# Nanobody substitutions against a Micromonospora DUF4440 domain-containing protein

The target is a DUF4440 domain-containing protein from Micromonospora.

Target sequence: MIGAGAVACALVHRDKNEAIRHCQAAISKKLRAPSTAEFTDTIVSRGDSGFGTHYYDVAGTVDAQNGFGAMVRGEYTCELTQRPDGQWLVTSTRVL

Starting nanobody, numbered sequentially along the chain: EVQLVESGGGLVQAGGSLRLSCVASGILSSSYLMAWYRQPPGNERDWVATILSSRTIYADSVKGRFTVSRDNAKNTLYLQMNSLEPEDTATYYCWDGKNKIWGQGTLVTVSS

Predicted structure:
Amino acid sequence: MIGAGAVACALVHRDKNEAIRHCQAAISKKLRAPSTAEFTDTIVSRGDSGFGTHYYDVAGTVDAQNGFGAMVRGEYTCELTQRPDGQWLVTSTRVL
Amino acid sequence: EVQLVESGGGLVQAGGSLRLSCVASGILSSSYLMAWYRQPPGNERDWVATILSSRTIYADSVKGRFTVSRDNAKNTLYLQMNSLEPEDTATYYCWDGKNKIWGQGTLVTVSS
Repeated sequence: MIGAGAVACALVHRDKNEAIRHCQAAISKKLRAPSTAEFTDTIVSRGDSGFGTHYYDVAGTVDAQNGFGAMVRGEYTCELTQRPDGQWLVTSTRVL
Repeated sequence: EVQLVESGGGLVQAGGSLRLSCVASGILSSSYLMAWYRQPPGNERDWVATILSSRTIYADSVKGRFTVSRDNAKNTLYLQMNSLEPEDTATYYCWDGKNKIWGQGTLVTVSS
């Protein structure tokens, strides 16, 4: 018998992974050579809204080629919202 | 050859506070992604908090109790830890995302 706590934990992990995926897709659109992107050292944090909406912060490093073909390291963050109906909105992206 | 040196660890009673410092030997940009991690005895290193520019992000277990900040003039990253619990006992490491460099760590022991 699977307990309610184990199911809730698995859903949170899945949702955190989805937040990362949406973030990195949005970050890739800002890169000069998205097909060369390598994302590493990613962290994700989830916040409560109180209305079935969940907020996510994602941060990490990304290595990608510049216009000269050299790999350069950038650092990125995303803010995301998962609405109660399960839709994702990337509300902020930053690459430095 | 950037090096990171943590300090400020020690023994503290539950409910107490400590402030950790991480001093960099090279020039740190205010745009560097930096983080605190911790490794409890016998366990894997866990993420604690991240700062990029002025944006801060915290692990769920420390939200509301820990605050990360930096002083760029001193090349120093801080972790203010309040309302400490025995579960916060760990070696705390500073991490620089640009160079992928770890400090040597500072031990925090929280006694009940």

Every structure and binding outcome described here is a computational prediction, not a measurement.

## Trial 1: R55M

R55M replaces the binder's Arg55 in CDR2, which forms salt bridges with target Asp57 and Glu79, packs against Thr77 and Glu79, and hydrogen-bonds to the Cys78 backbone. The variant is a poorer predicted binder than the starting design, which remains the reference. No reliable binding mode emerges, plausibly because methionine offers these acidic residues neither a charge nor a hydrogen-bond donor.

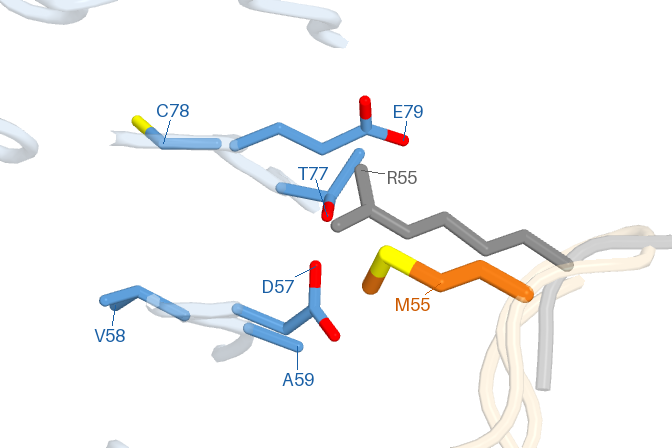
R55M near target Asp57, Thr77 and Glu79, with the old side chain in gray, the new one in orange and target residues in blue. Here and below, any dashes link polar atoms that lie close in one sampled model; some don't hold up in repeat predictions, and the text doesn't count them.

## Trial 2: T50S and L52I

Both substitutions lie in CDR2, where Thr50 grazes target Ile43 and Leu52 packs against target Thr77 and Leu96. By the model, the variant is much less likely to bind, and the reference stands. It cannot be placed on the target with confidence. Serine removes a methyl group and isoleucine moves a branch point, but this trial cannot separate their effects.

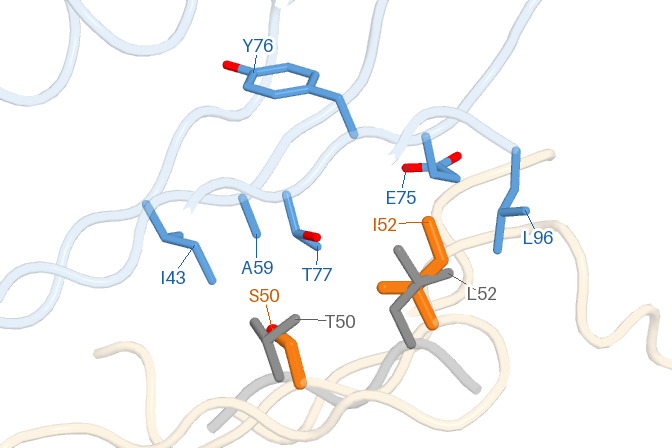
T50S and L52I with target Ile43, Thr77 and Leu96.

## Trial 3: Y58M and K98R

Tyr58 in CDR2 makes a backbone hydrogen bond to target Ser45. Lys98 in CDR3 hydrogen-bonds with target Arg73 and Glu75 and packs against the latter. With both replaced, the design is a better predicted binder and becomes the reference.

Met58 keeps the backbone bond. Arg98 retains backbone bonds to both partners and adds a salt bridge with Glu75, although a bond to the Arg73 backbone is lost. The new charge pair is a plausible source of the gain, but neither substitution is tested alone.

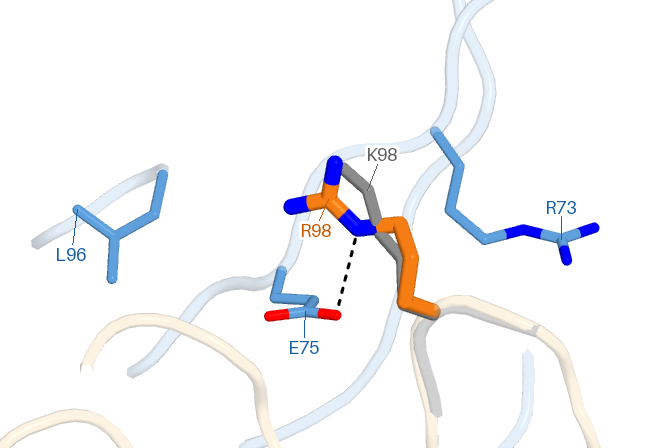
K98R beside target Arg73, Glu75 and Leu96.

## Trial 4: S31I and R55N

Ser31 in CDR1 lies in light contact with target Glu75 and Leu96, while Arg55 pairs with target Asp57 and Glu79. The double substitution gives a much poorer predicted binder and is discarded. Its position on the target is uncertain. Asparagine may be too short to reach the acidic pair, or isoleucine may fit badly beside Glu75.

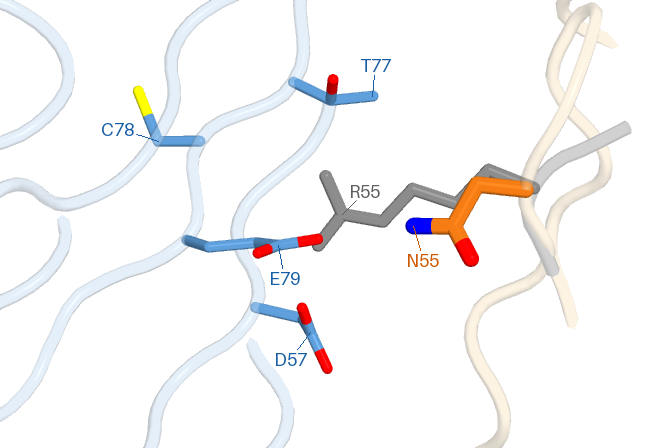
R55N, with the variant laid onto the earlier design's pose, near target Asp57, Thr77 and Glu79.

## Trial 5: R55F

R55F puts an aromatic ring in place of the arginine that bridges target Asp57 and Glu79. The model finds this variant far less likely to bind, so Arg55 stays. The nanobody adopts a different pose, with Phe55 against target Ile43. A nonpolar ring cannot satisfy carboxylates, which may explain its move to a hydrophobic partner.

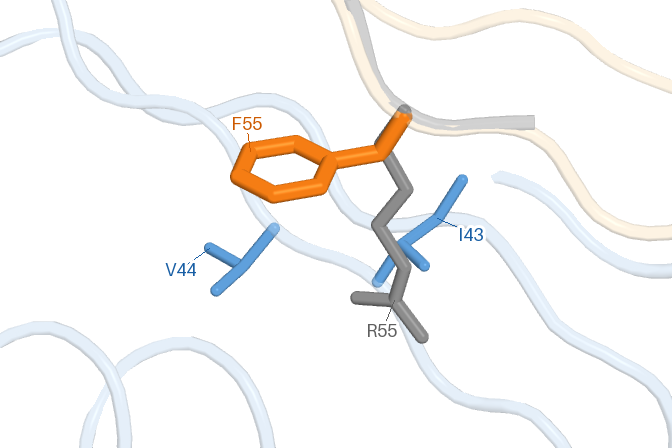
R55F, with the old binder laid onto the new pose, near target Ile43 and Val44.

## Trial 6: I57F

The binder's Ile57, in CDR2, packs against target Ile43 and Asp57. Substituting phenylalanine yields a much poorer predicted binder, and the reference is unchanged.

The ring keeps both contacts and also reaches target Ser45 and Ala59. Elsewhere, binder Tyr32 gains a backbone bond to target Glu75 and packing on Leu96, while binder Leu52 loses contact with Glu75. These contacts do not readily explain the drop, though the ring may be too bulky for the site.

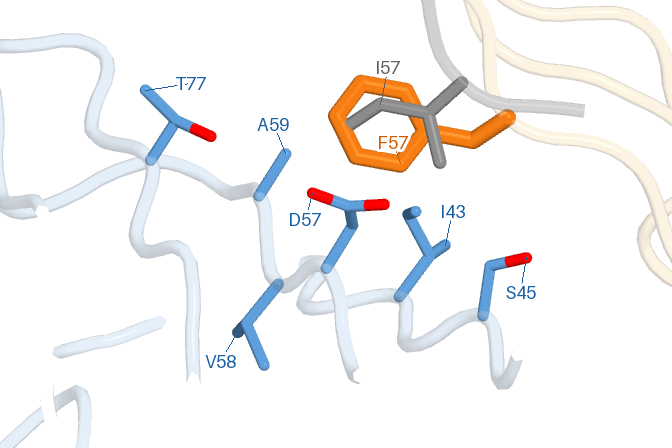
I57F among target Ile43, Ser45, Asp57 and Ala59.

## Trial 7: R55L

R55L exchanges Arg55, the salt-bridge partner of target Asp57 and Glu79, for a branched aliphatic residue. The result is less likely to bind, by the model, and is not kept. The pose changes and Leu55 settles against target Ile43, as phenylalanine does. Together, the methionine, phenylalanine and leucine variants suggest that the acidic patch needs a polar partner.

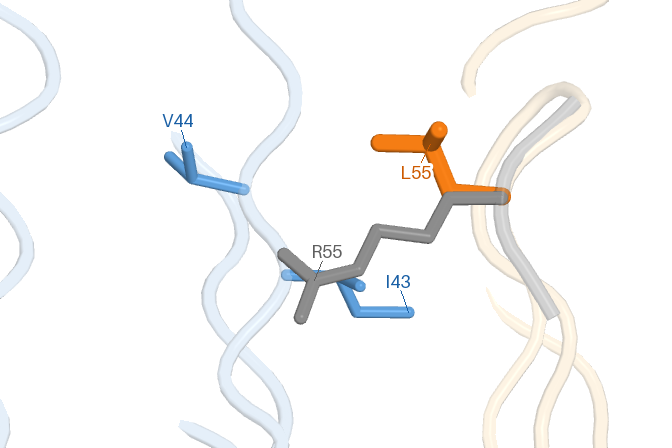
R55L, with the old binder laid onto the new pose, near target Ile43 and Val44.

## Trial 8: S53T and I57R

In CDR2, Ser53 hydrogen-bonds to target Arg94, and Ile57 rests on target Ile43 and Asp57. Changing both produces a far poorer predicted binder, leaving the reference in place. No dependable pose is found. Arginine could in principle pair with target Asp57, but it may disrupt the packing on Ile43; its effect is not isolated from that of S53T.

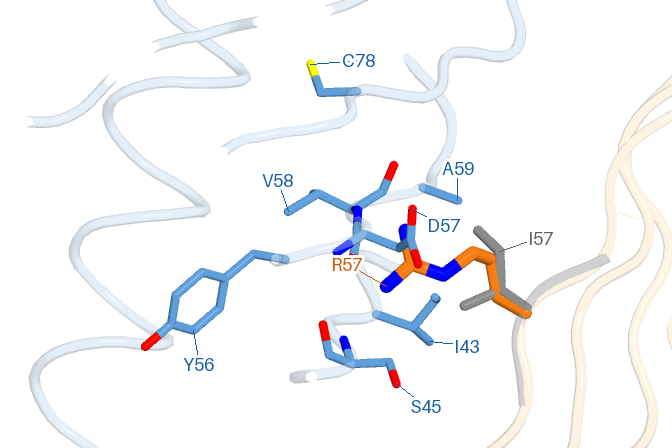
I57R, with the variant laid onto the earlier design's pose, near target Ile43, Asp57 and Ala59.

## Trial 9: R98D

R98D reverses the charge of Arg98, which forms a salt bridge with target Glu75 and backbone hydrogen bonds with Arg73 and Glu75. By the model, binding becomes much less likely, and arginine is retained. The variant has no well-defined placement. Aspartate would face Glu75 with a like charge, probably turning attraction into repulsion.

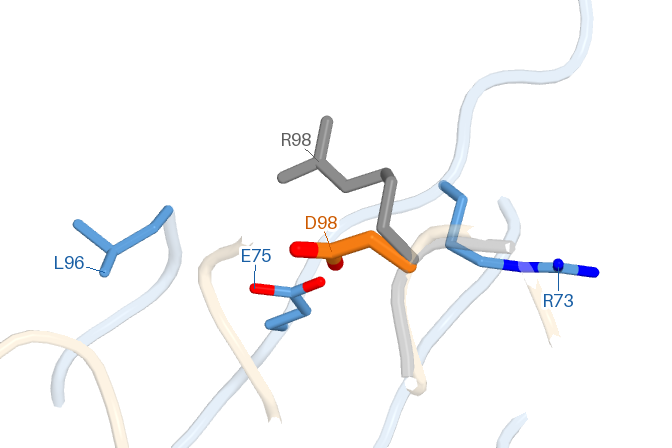
R98D, with the variant laid onto the earlier design's pose, near target Arg73, Glu75 and Leu96.

## Trial 10: Y32N

Tyr32 in CDR1 makes only marginal contact with target Glu75. Its replacement by asparagine gives a better predicted binder, which becomes the reference. Asn32 also just brushes Glu75, so the contacts do not account for the gain. A smaller polar side chain may simply be easier to accommodate here.

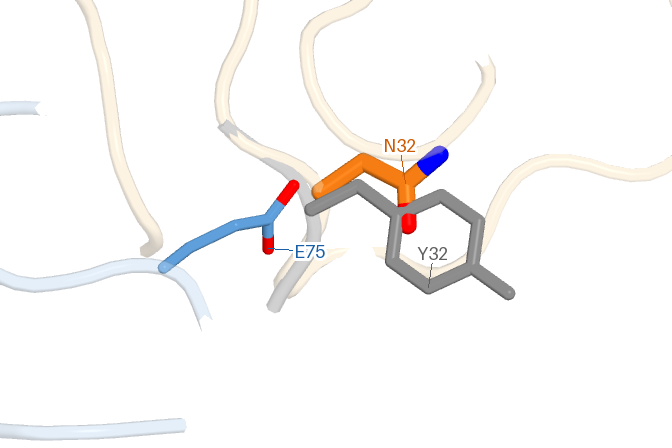
Y32N next to target Glu75.

## Trial 11: L52I

L52I is now made alone, at a position that packs against target Glu75, Tyr76, Thr77 and Leu96. The variant is much more likely to bind, by the model, and takes over as the reference.

Ile52 touches the same residues. Binder Thr50 now packs on target Ile43, while framework Asp60 loses a hydrogen bond to target Ser45. The β-branched side chain may seat CDR2 more snugly on the target's strands. This casts suspicion on T50S in trial 2, although the surrounding sequence has also changed since then.

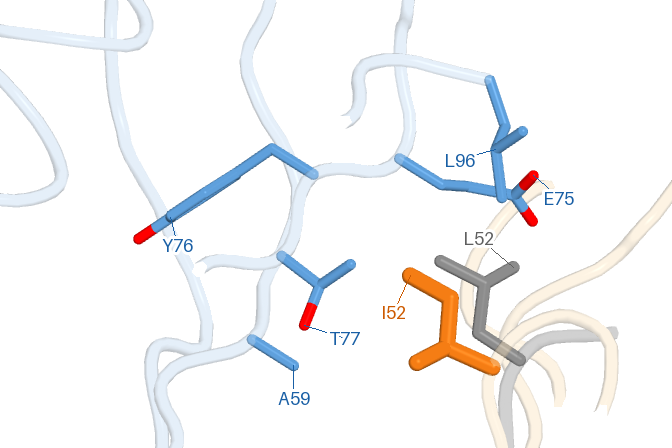
L52I against target Glu75, Tyr76, Thr77 and Leu96.

## Trial 12: S31H

In the current reference, Ser31 hydrogen-bonds to target Glu75. Histidine at this position makes a poorer predicted binder, so serine stays.

His31 only grazes target Glu75, Arg94 and Leu96. Neighboring Asn32 loses the backbone and side-chain hydrogen bonds it makes to Glu75 in the reference, although Arg98 gains a backbone bond there. The larger residue appears to disturb the polar network between CDR1 and Glu75.

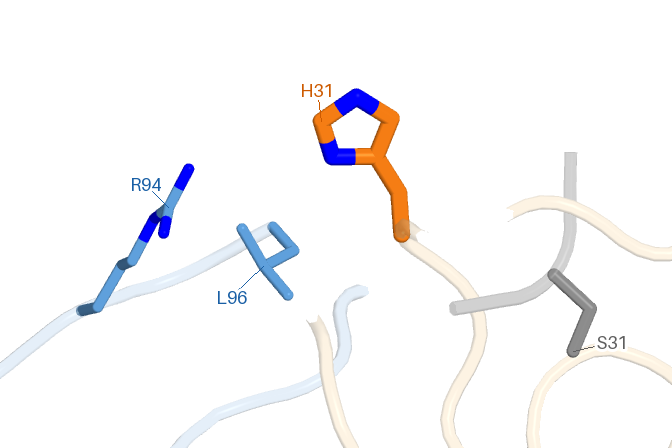
S31H, with the old binder laid onto the new pose, near target Arg94 and Leu96.

## Trial 13: S53T

S53T adds a methyl group to Ser53, now only loosely in contact with target Arg94 and Leu96. The variant is about as likely to bind as the reference, by the model, and is not adopted. Thr53 packs on Leu96 without evident benefit. This tolerance points to I57R as the likelier problem in trial 8, though the backgrounds differ.

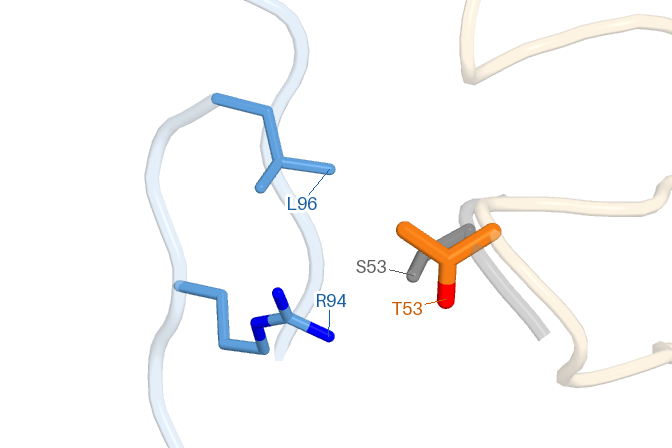
S53T beside target Arg94 and Leu96.

## Trial 14: M34L

Met34 in CDR1 has no persistent contact with the target. With leucine in its place, predicted binding is essentially unchanged, and the reference is kept. Leu34 also stays clear of the target, which probably explains the neutral result, although binder Thr50 loses its packing on target Ile43.

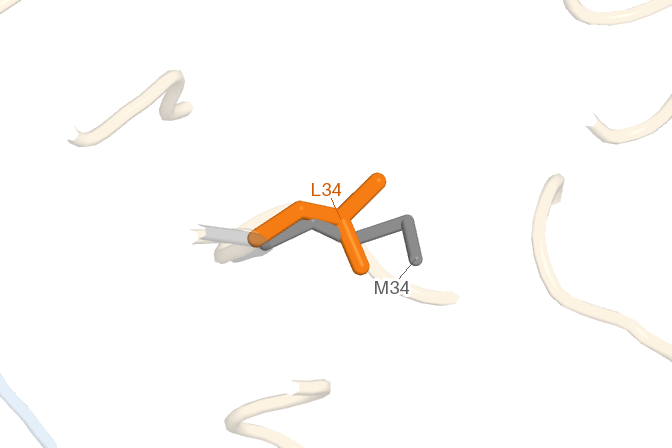
M34L, with no target residue close enough to be drawn.

## Trial 15: R55H

Here Arg55 forms salt bridges with target Asp57 and Glu79, hydrogen-bonds to Thr77, and packs against Thr77 and Glu79. The histidine variant is a comparable predicted binder and does not displace the reference.

His55 packs against Asp57 and hydrogen-bonds to it. The salt bridges therefore seem dispensable in this background, provided a polar side chain still engages Asp57.

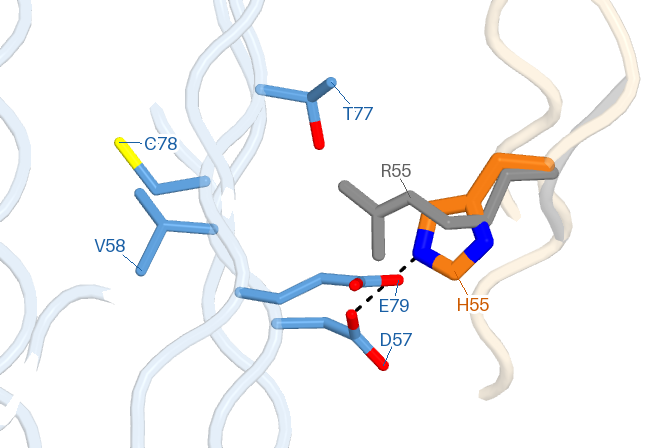
R55H near target Asp57, Thr77 and Glu79.

## Trial 16: S53N and R98K

Ser53 lightly touches target Arg94 and Leu96. Arg98 packs on and pairs with target Glu75, and hydrogen-bonds with Arg73 and the Leu96 backbone. Replacing both leaves the design less likely to bind, by the model, and the reference holds.

Asn53 packs on Leu96, while Lys98 keeps only a backbone bond to Arg73. Losing arginine's salt bridge and additional hydrogen bonds is a plausible cause, consistent with trial 3, but S53N may contribute.

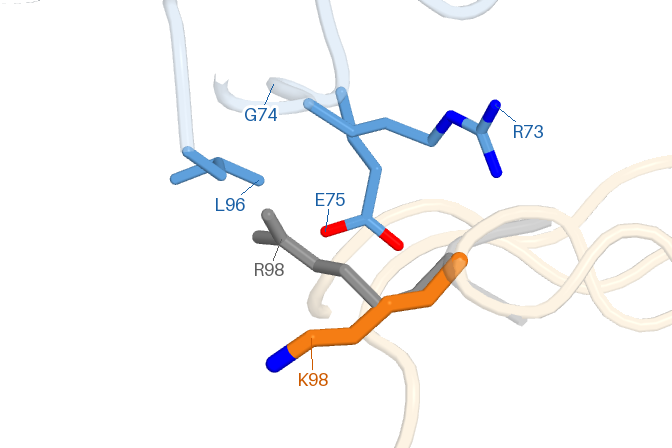
R98K near target Arg73, Glu75 and Leu96.

## Final design

The best design comes from trial 11 and carries Y32N, L52I, Y58M and K98R. It is a much better predicted binder than the starting nanobody, with a confidently modelled interface.

Final sequence: EVQLVESGGGLVQAGGSLRLSCVASGILSSSNLMAWYRQPPGNERDWVATIISSRTIMADSVKGRFTVSRDNAKNTLYLQMNSLEPEDTATYYCWDGRNKIWGQGTLVTVSS

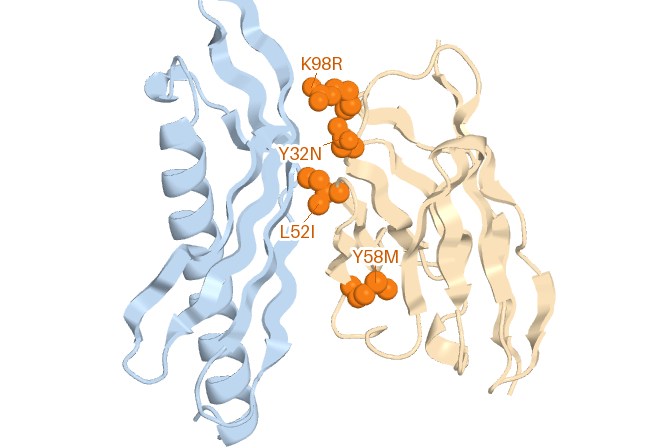
The whole final complex, with the target in pale blue, the binder in pale orange and side chains that differ from the start as orange spheres.

## What the predictions favor

The modelled interface lies mainly on the target's strands, with Glu75 as a hub. The predictions favor small polar residues at binder positions 31 and 32 to hydrogen-bond with it, Leu33 packed against it, and arginine at 98 to pair with its charge. Binder position 55 calls for arginine or histidine, which can engage target Asp57.

Packing favors compact, branched side chains: Ile52 against target Thr77 and Leu96, and Ile57, probably aided by Thr50, against target Ile43. Binder positions 34 and 53 tolerate conservative changes.

Other contacts are present but untested. Binder Trp47 packs on target Ile43, Trp95 and Lys100 engage target Asp41, Lys63 bonds to target Ser45, and Asp60 pairs with target Lys16.

The predictions argue against nonpolar residues at binder position 55, a negative charge at 98, and bulky rings at 31 or 57. Extra contacts alone are a poor guide: Phe57 touches more of the target than isoleucine yet gives a much poorer predicted binder.